Engineer: The target is a DUF4864 domain-containing protein from Alphaproteobacteria.

Target sequence: MRVFLLTLVVVFAATSAKADNSLPETETAAIRTVIQDQLDAFNRDDGVRAFSHASPDIQGIFQTVEVFMTMVRSGYQPVYRSARHEFGQLHVVDGEPIQEVYVTGQDGMAALAVYTMQQQPDGTWKINGCSLYPVPDVSV

Starting binder: MKTLEELREEFREEVEEASKEFPEYKGTFDFNYKAVEELYKELEKSDMSPEEKREVMKRFLMLKRRLFAKIREEKER

Backbone model:
């Protein structure tokens, strides 16, 4: 059974990051740095920096820092005010890296945030989407 | 042009339909509907124009619908 966490990872191929189902560790680290920098920016209400990590497509959708921050504050509360985060798996689906991040909001709400990443022509990474899922009970 | 409330109600109906079709994902659908409810509350209180509020909601719903589409693909093939 395929879980929604996009566990469809098929390839342990060589390091061609743009076409492969896997990424080099340096690119994985770069992706995680971008996500962490945005989480930190949200916590200090640095909307300009937080918005700068959004891909051109996302920036086009929300158009301004003000609208973007309103959306995140209201609809992505554990990401907007994260107390801690833990990186999970990274998978490449149809050439697009997907990074799982377990976030706990400052209000104690836990969520699985699934980030879709987009590489820019200059090689840097931007956030092209974020989907929130409830975190299962960890009574195991 | 749909009102802010009509946009929210339309999505609520989508959540109900999705939950019936894929009951094992009801928790995920409800979690994301709660996020839409919180955005609705914040937009109602904001100083944004009615047009700006509708645009923010429409764009947020587009992202939620992308999530629901991924769930549907996973279940189908």
């Amino acid at each position: 059974m395929r879980v929604f966490l996009l566990t469809l990872v098929v390839v342990f191929a060589a390091t061609s990051a743009k076409a492969d189902n896997s990424l080099p560790e340096t690119e994985t680290a770069a992706i995680r740095t971008v996500i962490q920098d945005q989480l930190d920016a949200f916590n200090r209400d640095d909307g300009v920096r937080a918005f700068s990590h959004a891909s051109p497509d996302i920036q086009g959708i929300f158009q301004t820092v003000e609208v973007f921050m309103t959306m995140v504050r209201s609809g992505y509360q554990p990401v907007y005010r994260s107390a801690r985060h833990e990186f999970g798996q990274l998978h490449v689906v149809d050439g697009e890296p997907i990074q799982e991040v377990y976030v706990t909001g400052q209000d104690g709400m836990a969520a699985l945030a699934v980030y879709t990443m987009q590489q820019q022509p200059d090689g840097t990474w931007k956030i092209n989407g974020c989907s929130l899922y409830p975190v299962p009970d960890v009574s195991v | 042009m749909k009102t802010l409330e009509e946009l929210r109600e339309e999505f609520r109906e989508e959540v109900e339909e999705a939950s019936k079709e894929f009951p094992e994902y009801k928790g995920t659908f409800d979690f994301n509907y709660k996020a839409v409810e919180e955005l609705y509350k914040e937009l109602e209180k904001s100083d944004m124009s009615p047009e700006e509020k509708r645009e923010v909601m429409k764009r947020f719903l587009m992202l939620k619908r992308r999530l629901f589409a991924k769930i549907r693909e996973e279940k189908e093939r």

Analyst: Every structure and binding effect discussed here is predicted by computer, not measured.

Engineer: What does Leu39→Ile do in the binder's second helix?

Analyst: Leu39 only grazes target Thr70, Met71 and Ser74. Predicted binding is about unchanged, so the starting design remains the incumbent. Isoleucine settles against target Met71, Ser74 and Gly75, and binder Val56 also reaches that methionine, without evident benefit.

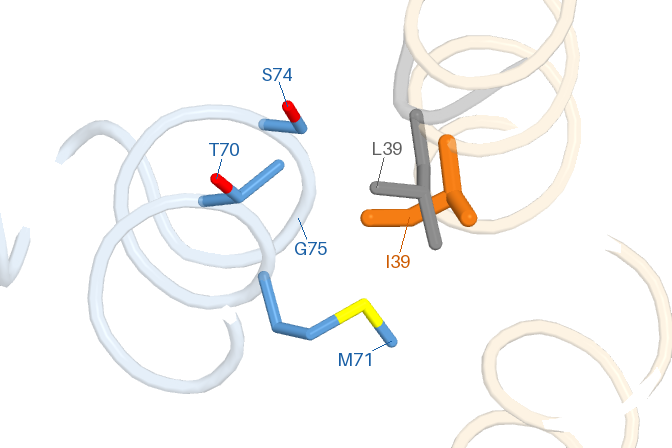
Leu39→Ile near target Met71, Ser74 and Gly75, with the old side chain gray, the new one orange and target residues blue. Dashes in these pictures mark polar contacts in a single prediction; some don't hold up in repeat predictions, and the text doesn't count them.

Engineer: And Phe31→Leu + Glu38→Asn + Arg59→Ala?

Analyst: In helix 2, Phe31 covers target Met109, Ala111 and Leu132 through Pro134, while Glu38 meets target Ser74. Arg59, in helix 3, lies against target Ile61 and Phe62 and hydrogen-bonds to the former's backbone. The modelled interaction gets stronger, making this the incumbent. Leu31 keeps target Leu132 through Pro134, Asn38 brushes the serine, and Ala59 retains only target Phe62. Losing contacts does not explain the gain, and no substitution can be credited alone.

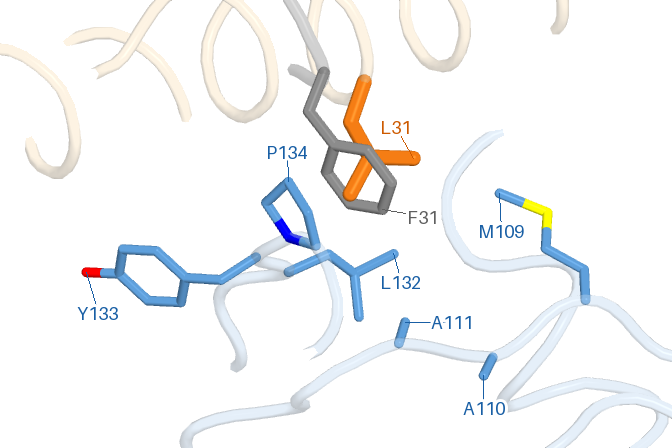
Phe31→Leu beside target Met109, Ala111 and Leu132 through Pro134.

Engineer: What about Gly27→Val?

Analyst: Gly27, in helix 2, just reaches target Pro134. The substitution is computed to be unfavorable. Valine rests on that proline, but this spot may have little room for a side chain or need glycine's flexibility.

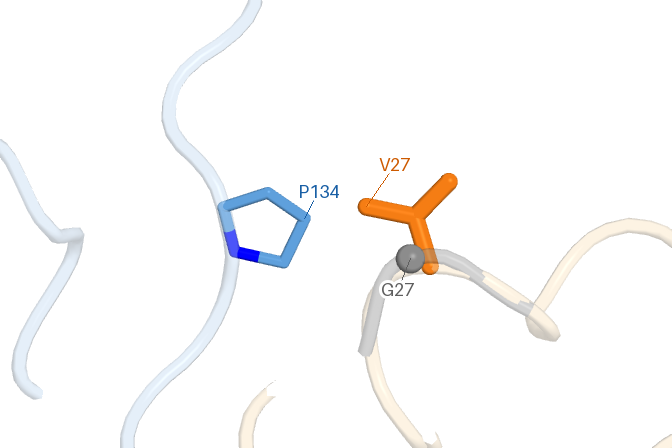
Gly27→Val beside target Pro134.

Engineer: How does Glu24→Gly + Ala35→Gly + Ala59→Gln fare?

Analyst: Loop residue Glu24 has no lasting target contact, Ala35 sits on target Gly75, and Ala59 on target Phe62. The prediction is about level, so the incumbent stays. Gly35 skims the target, while Gln59 touches target Ile61 and restores the hydrogen bond to its backbone. The effects may be small or may cancel.

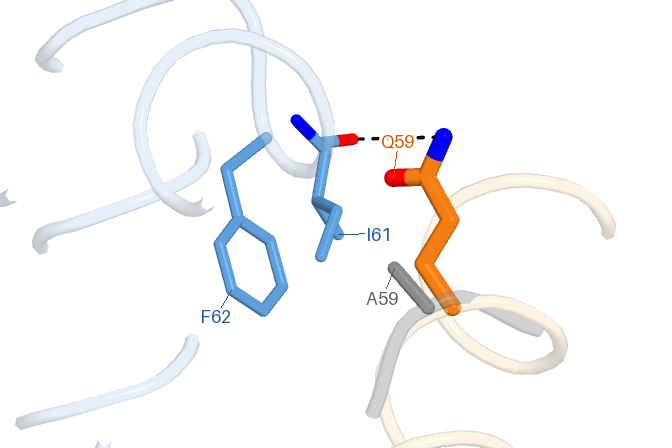
Ala59→Gln near target Ile61 and Phe62.

Engineer: And Gly27→Phe + Leu63→Ile?

Analyst: Gly27 lies near target Pro134, and Leu63, in helix 3, leans on target Phe62. The pair is predicted to weaken binding greatly. No reliable bound arrangement emerges. Crowding at 27 would fit the valine result, though isoleucine's branching near the backbone could also matter.

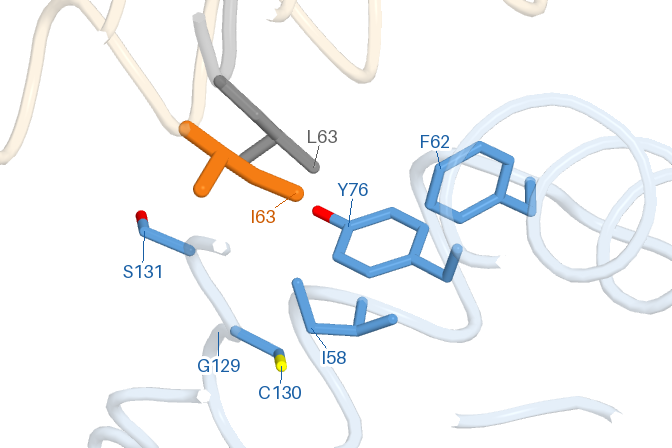
Leu63→Ile near target Ile58, Phe62 and Tyr76.

Engineer: What happens with Thr28→Ile + Ala35→Tyr + Glu52→Met?

Analyst: Thr28 touches target Tyr133, Ala35 touches target Gly75, and Glu52 has no steady partner there. This variant comes out behind in the prediction. Ile28 keeps its contact, Tyr35 adds target Pro78 and Leu132, and Met52 reaches target Val67. Tyrosine may be too bulky where helix 2 passes close to the target, but its effect is not isolated.

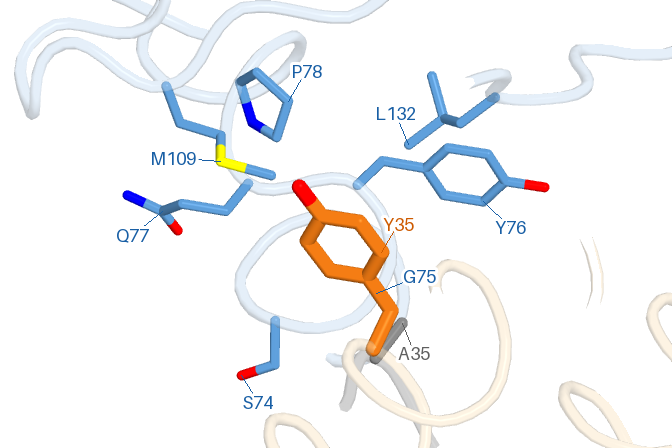
Ala35→Tyr near target Gly75, Pro78 and Leu132.

Engineer: What about binder Glu74→Asp?

Analyst: Glu74, late in helix 3, makes no persistent target contact. Predicted binding holds about steady, and the incumbent stays. Aspartate keeps the charge and likewise finds no partner.

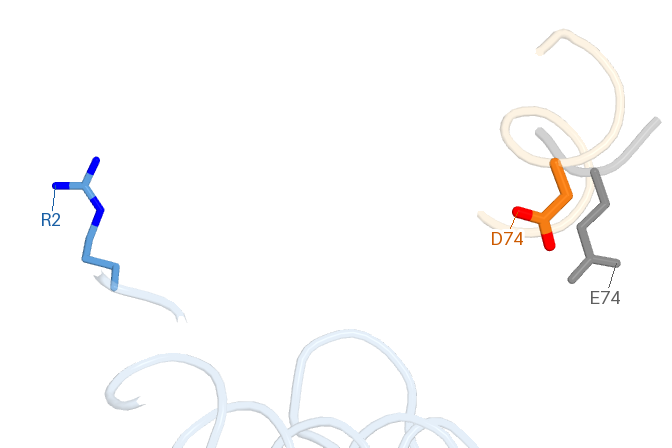
Glu74→Asp, with target Arg2 drawn.

Engineer: And Asn38→Leu?

Analyst: Asn38 lightly touches target Ser74. The substitution is predicted to destabilize the complex severely. The variant cannot be placed with confidence, so the cause is uncertain, but this position may need a polar group that can hydrogen-bond.

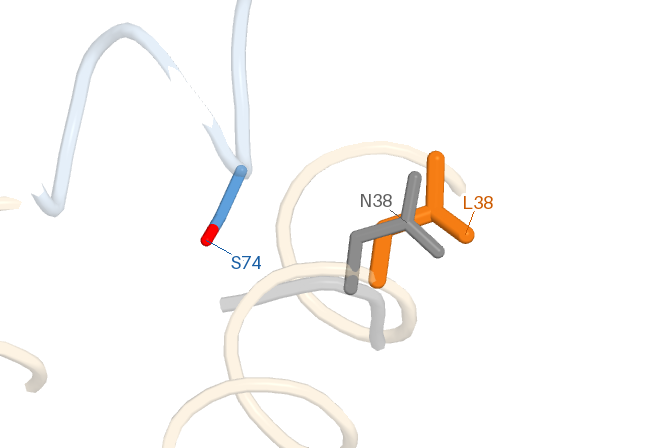
Asn38→Leu beside target Ser74.

Engineer: What does Leu67→Gln do?

Analyst: Leu67, in helix 3, lies on Ser131 and Tyr133 of a target strand. The modelled interaction gets much stronger, and this becomes the incumbent. Glutamine keeps both contacts and hydrogen-bonds to the backbone of target Leu132. Its amide probably satisfies an exposed backbone group, which leucine cannot do.

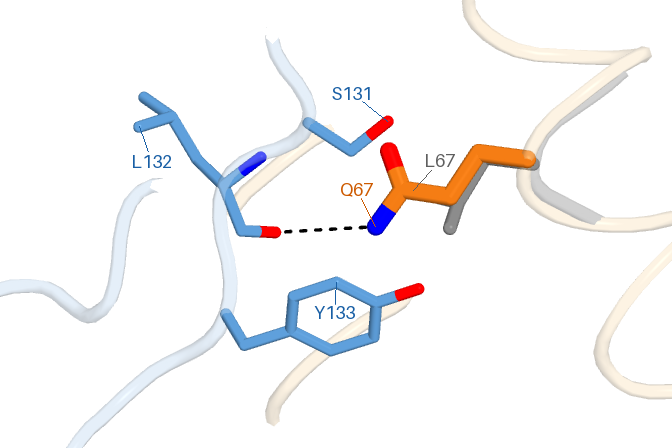
Leu67→Gln at target Ser131, Leu132 and Tyr133, with the old binder overlaid on the new pose.

Engineer: How about Leu31→Asp + Leu43→Val + Arg66→Asn + Ile71→Met?

Analyst: Leu31 covers target Leu132 through Pro134. The others graze target Thr70, Asn128 and Tyr133, respectively. The variant falls far behind in the prediction, with no dependable placement. Burying aspartate's charge against a nonpolar patch is a plausible cause, although the other substitutions may contribute.

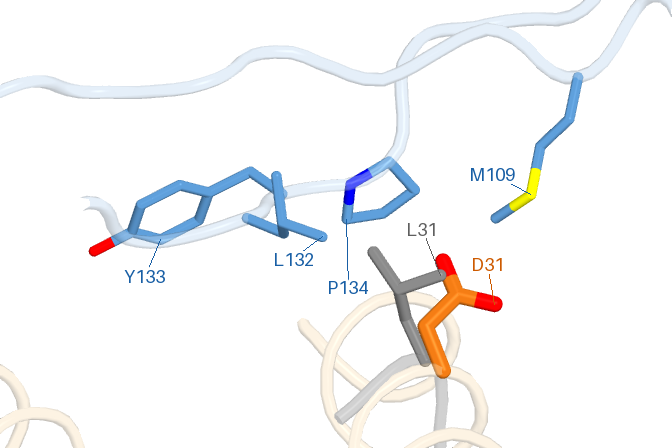
Leu31→Asp near target Leu132, Tyr133 and Pro134, with the variant overlaid on the earlier pose.

Engineer: And Ala35→Gly + Met48→Phe?

Analyst: Ala35 rests on target Gly75, and loop residue Met48 on target Thr70. Together they are predicted to stabilize the complex, and both are carried forward. Phe48 spreads across target Glu66, Val67 and Thr70, while Gly35 only skims target Ser74 and Gly75. The ring's broad face may help, as may the extra clearance at 35.

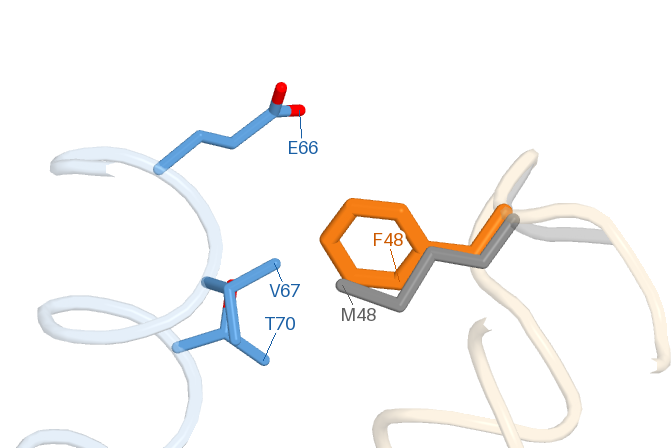
Met48→Phe near target Glu66, Val67 and Thr70.

Engineer: What about Met62→Lys?

Analyst: Met62, in helix 3, contacts target Ile61. The change is computed to be roughly neutral and is not kept. Lysine holds the same contact, probably because its long hydrocarbon stem can stand in for methionine.

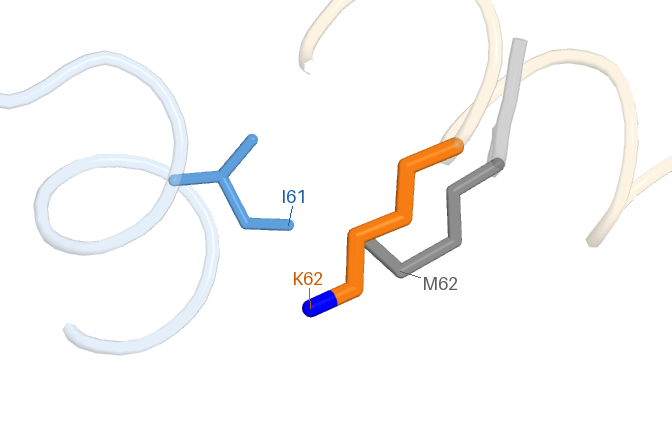
Met62→Lys beside target Ile61.

Engineer: How does Ala59→Leu + Gln67→Met fare?

Analyst: Ala59 touches target Phe62, while Gln67 lies on target Ser131 and Tyr133 and bonds to the backbone between them. The modelled interaction gets weaker. Leu59 adds target Ile61 and Met71, but binder Met62 loses that isoleucine. Met67 keeps the packing without the hydrogen bond, a likely cost given how leucine fares at 67.

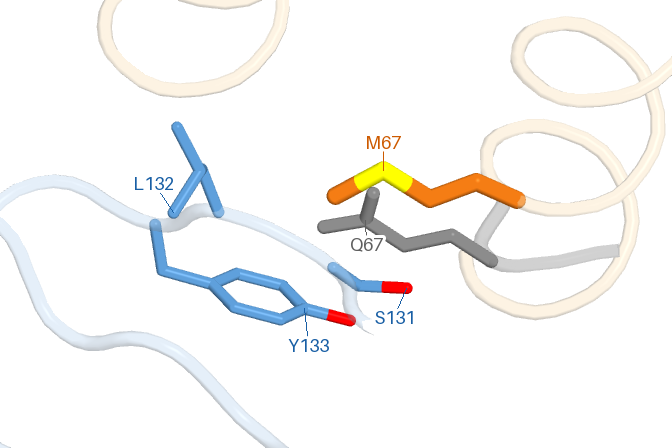
Gln67→Met at target Ser131, Leu132 and Tyr133.

Engineer: And Asn38→Gly + Leu39→Glu + Phe60→Tyr?

Analyst: In the incumbent, Asn38 and Leu39 both contact target Ser74, with Asn38 now hydrogen-bonded to its backbone. Phe60, in helix 3, nestles against target Met71, Gly75 and Tyr76. The combination is computed to be strongly unfavorable. Gly38 loses the backbone bond, Glu39 touches target Met71 and bonds to target Ser74, and Tyr60 adds a bond to target Gly75's backbone. These new hydrogen bonds may not repay the cost of stripping water from polar groups.

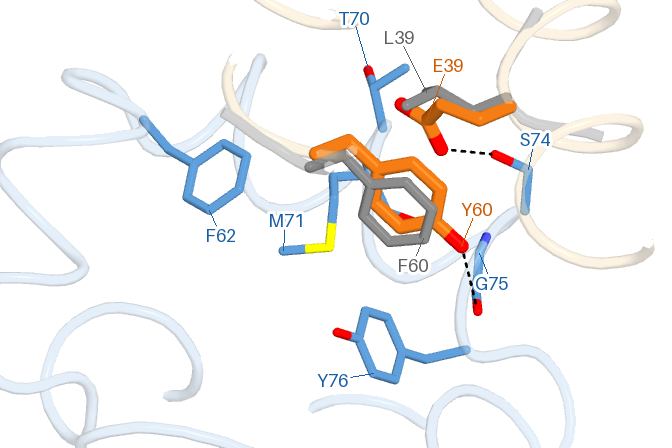
Phe60→Tyr + Leu39→Glu near target Met71, Ser74, Gly75 and Tyr76.

Engineer: What happens with Val56→Ala + Leu63→Phe + Glu73→Arg + Glu74→Leu?

Analyst: All sit in the binder's helix 3. Val56 touches target Val67, Leu63 touches target Phe62, and neither glutamate engages the target steadily. The set is predicted to strengthen binding and becomes the incumbent. Phe63 spans target Ile58, Ile61 and Phe62, Ala56 makes only faint contact, and Arg73 and Leu74 remain unengaged. Binder Leu39 gains target Thr70, while binder Glu42 loses a salt bridge to target Arg73. Fuller coverage of the nonpolar patch by Phe63 is a plausible reason, though no variant isolates it.

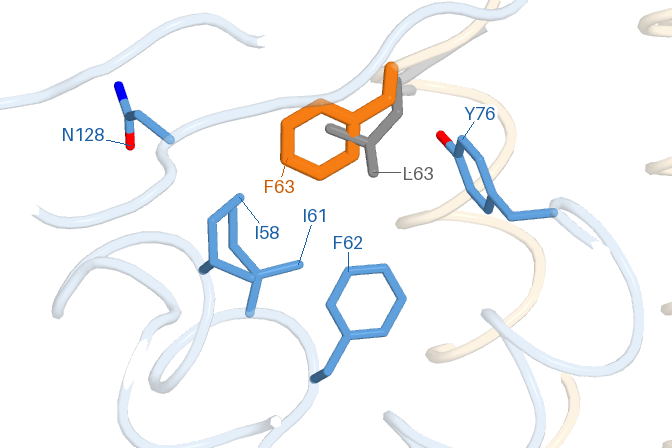
Leu63→Phe near target Ile58, Ile61 and Phe62.

Engineer: And Ser19→Ile + Leu39→Ile + Pro50→Asp + Lys64→Gln?

Analyst: Ser19, in helix 1, and Pro50, in helix 3, lack stable target contacts. Leu39 meets target Thr70 and Ser74, and Lys64 brushes target Tyr76. The modelled interaction gets much weaker. Ile39 meets target Met71, Ser74 and Gly75, and Gln64 hydrogen-bonds to target Tyr76. The binder shifts and gains contacts, including the Glu42 salt bridge, but Phe48 loses target Val67 and Thr70, and Phe60 loses target Gly75. Unseating those rings may be the cost. Since Leu39→Ile alone is about neutral in the starting design, the other substitutions or their combination are likelier causes.

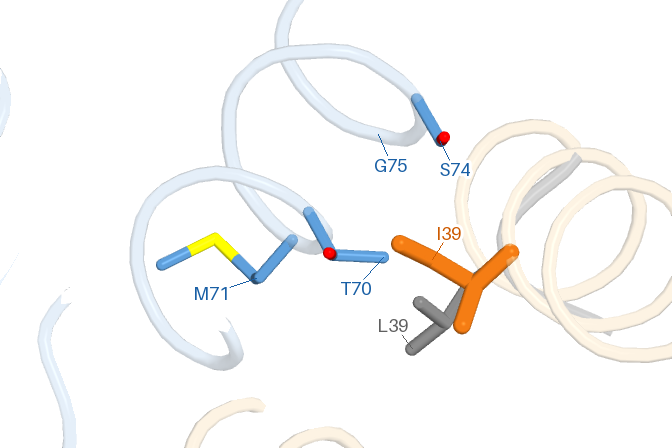
Leu39→Ile near target Thr70, Met71, Ser74 and Gly75.

Engineer: What about Arg77→Gln?

Analyst: Arg77, at the binder's C-terminus, has no regular target contact. The prediction is essentially unchanged, and the incumbent stays. Glutamine does not engage the target either.

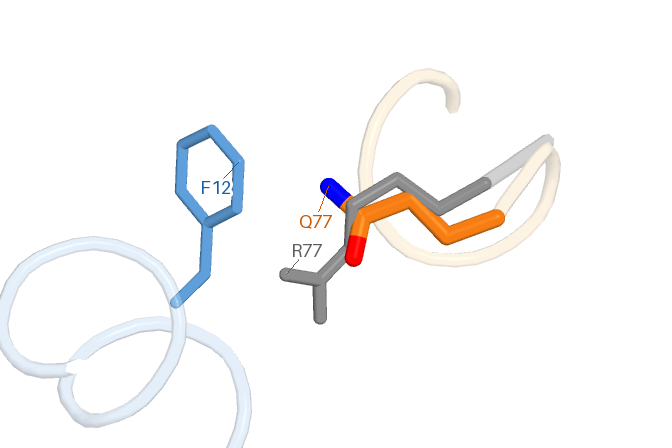
Arg77→Gln with target Phe12 drawn and the old binder overlaid on the new pose.

Engineer: Which design is best overall?

Analyst: The one carrying Phe31→Leu + Ala35→Gly + Glu38→Asn + Met48→Phe + Val56→Ala + Arg59→Ala + Leu63→Phe + Leu67→Gln + Glu73→Arg + Glu74→Leu. It comes out far ahead of the start in the prediction, with a confidently modelled interface.

Final binder: MKTLEELREEFREEVEEASKEFPEYKGTFDLNYKGVENLYKELEKSDFSPEEKREAMKAFLMFKRRQFAKIRRLKER

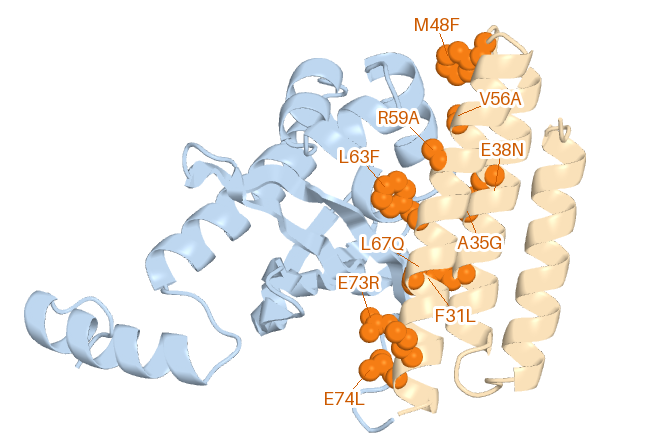
The final complex, with the target pale blue, the binder pale orange and side chains that differ from the start as orange spheres.

Engineer: What does this target want from a binder?

Analyst: The predictions favor amide side chains that hydrogen-bond to its backbone. Binder Gln67, reaching target Leu132, has the clearest support. Binder Asn32 bonds to the same residue, though it is never varied, and binder Asn38 bonds to target Ser74.

Around these, they favor nonpolar packing: Leu31 on target Leu132 through Pro134, Phe48 on target Glu66, Val67 and Thr70, Phe60 on target Met71, Gly75 and Tyr76, and Phe63 on target Ile58, Ile61 and Phe62. That evidence comes from combined substitutions, as does the case for small residues at binder positions 35 and 59.

They disfavor bulk at binder position 27 and nonpolar replacements for the amides at 38 and 67. Less certainly, they disfavor acidic residues at 31 and 39. Extra contacts alone do not reliably strengthen predicted binding.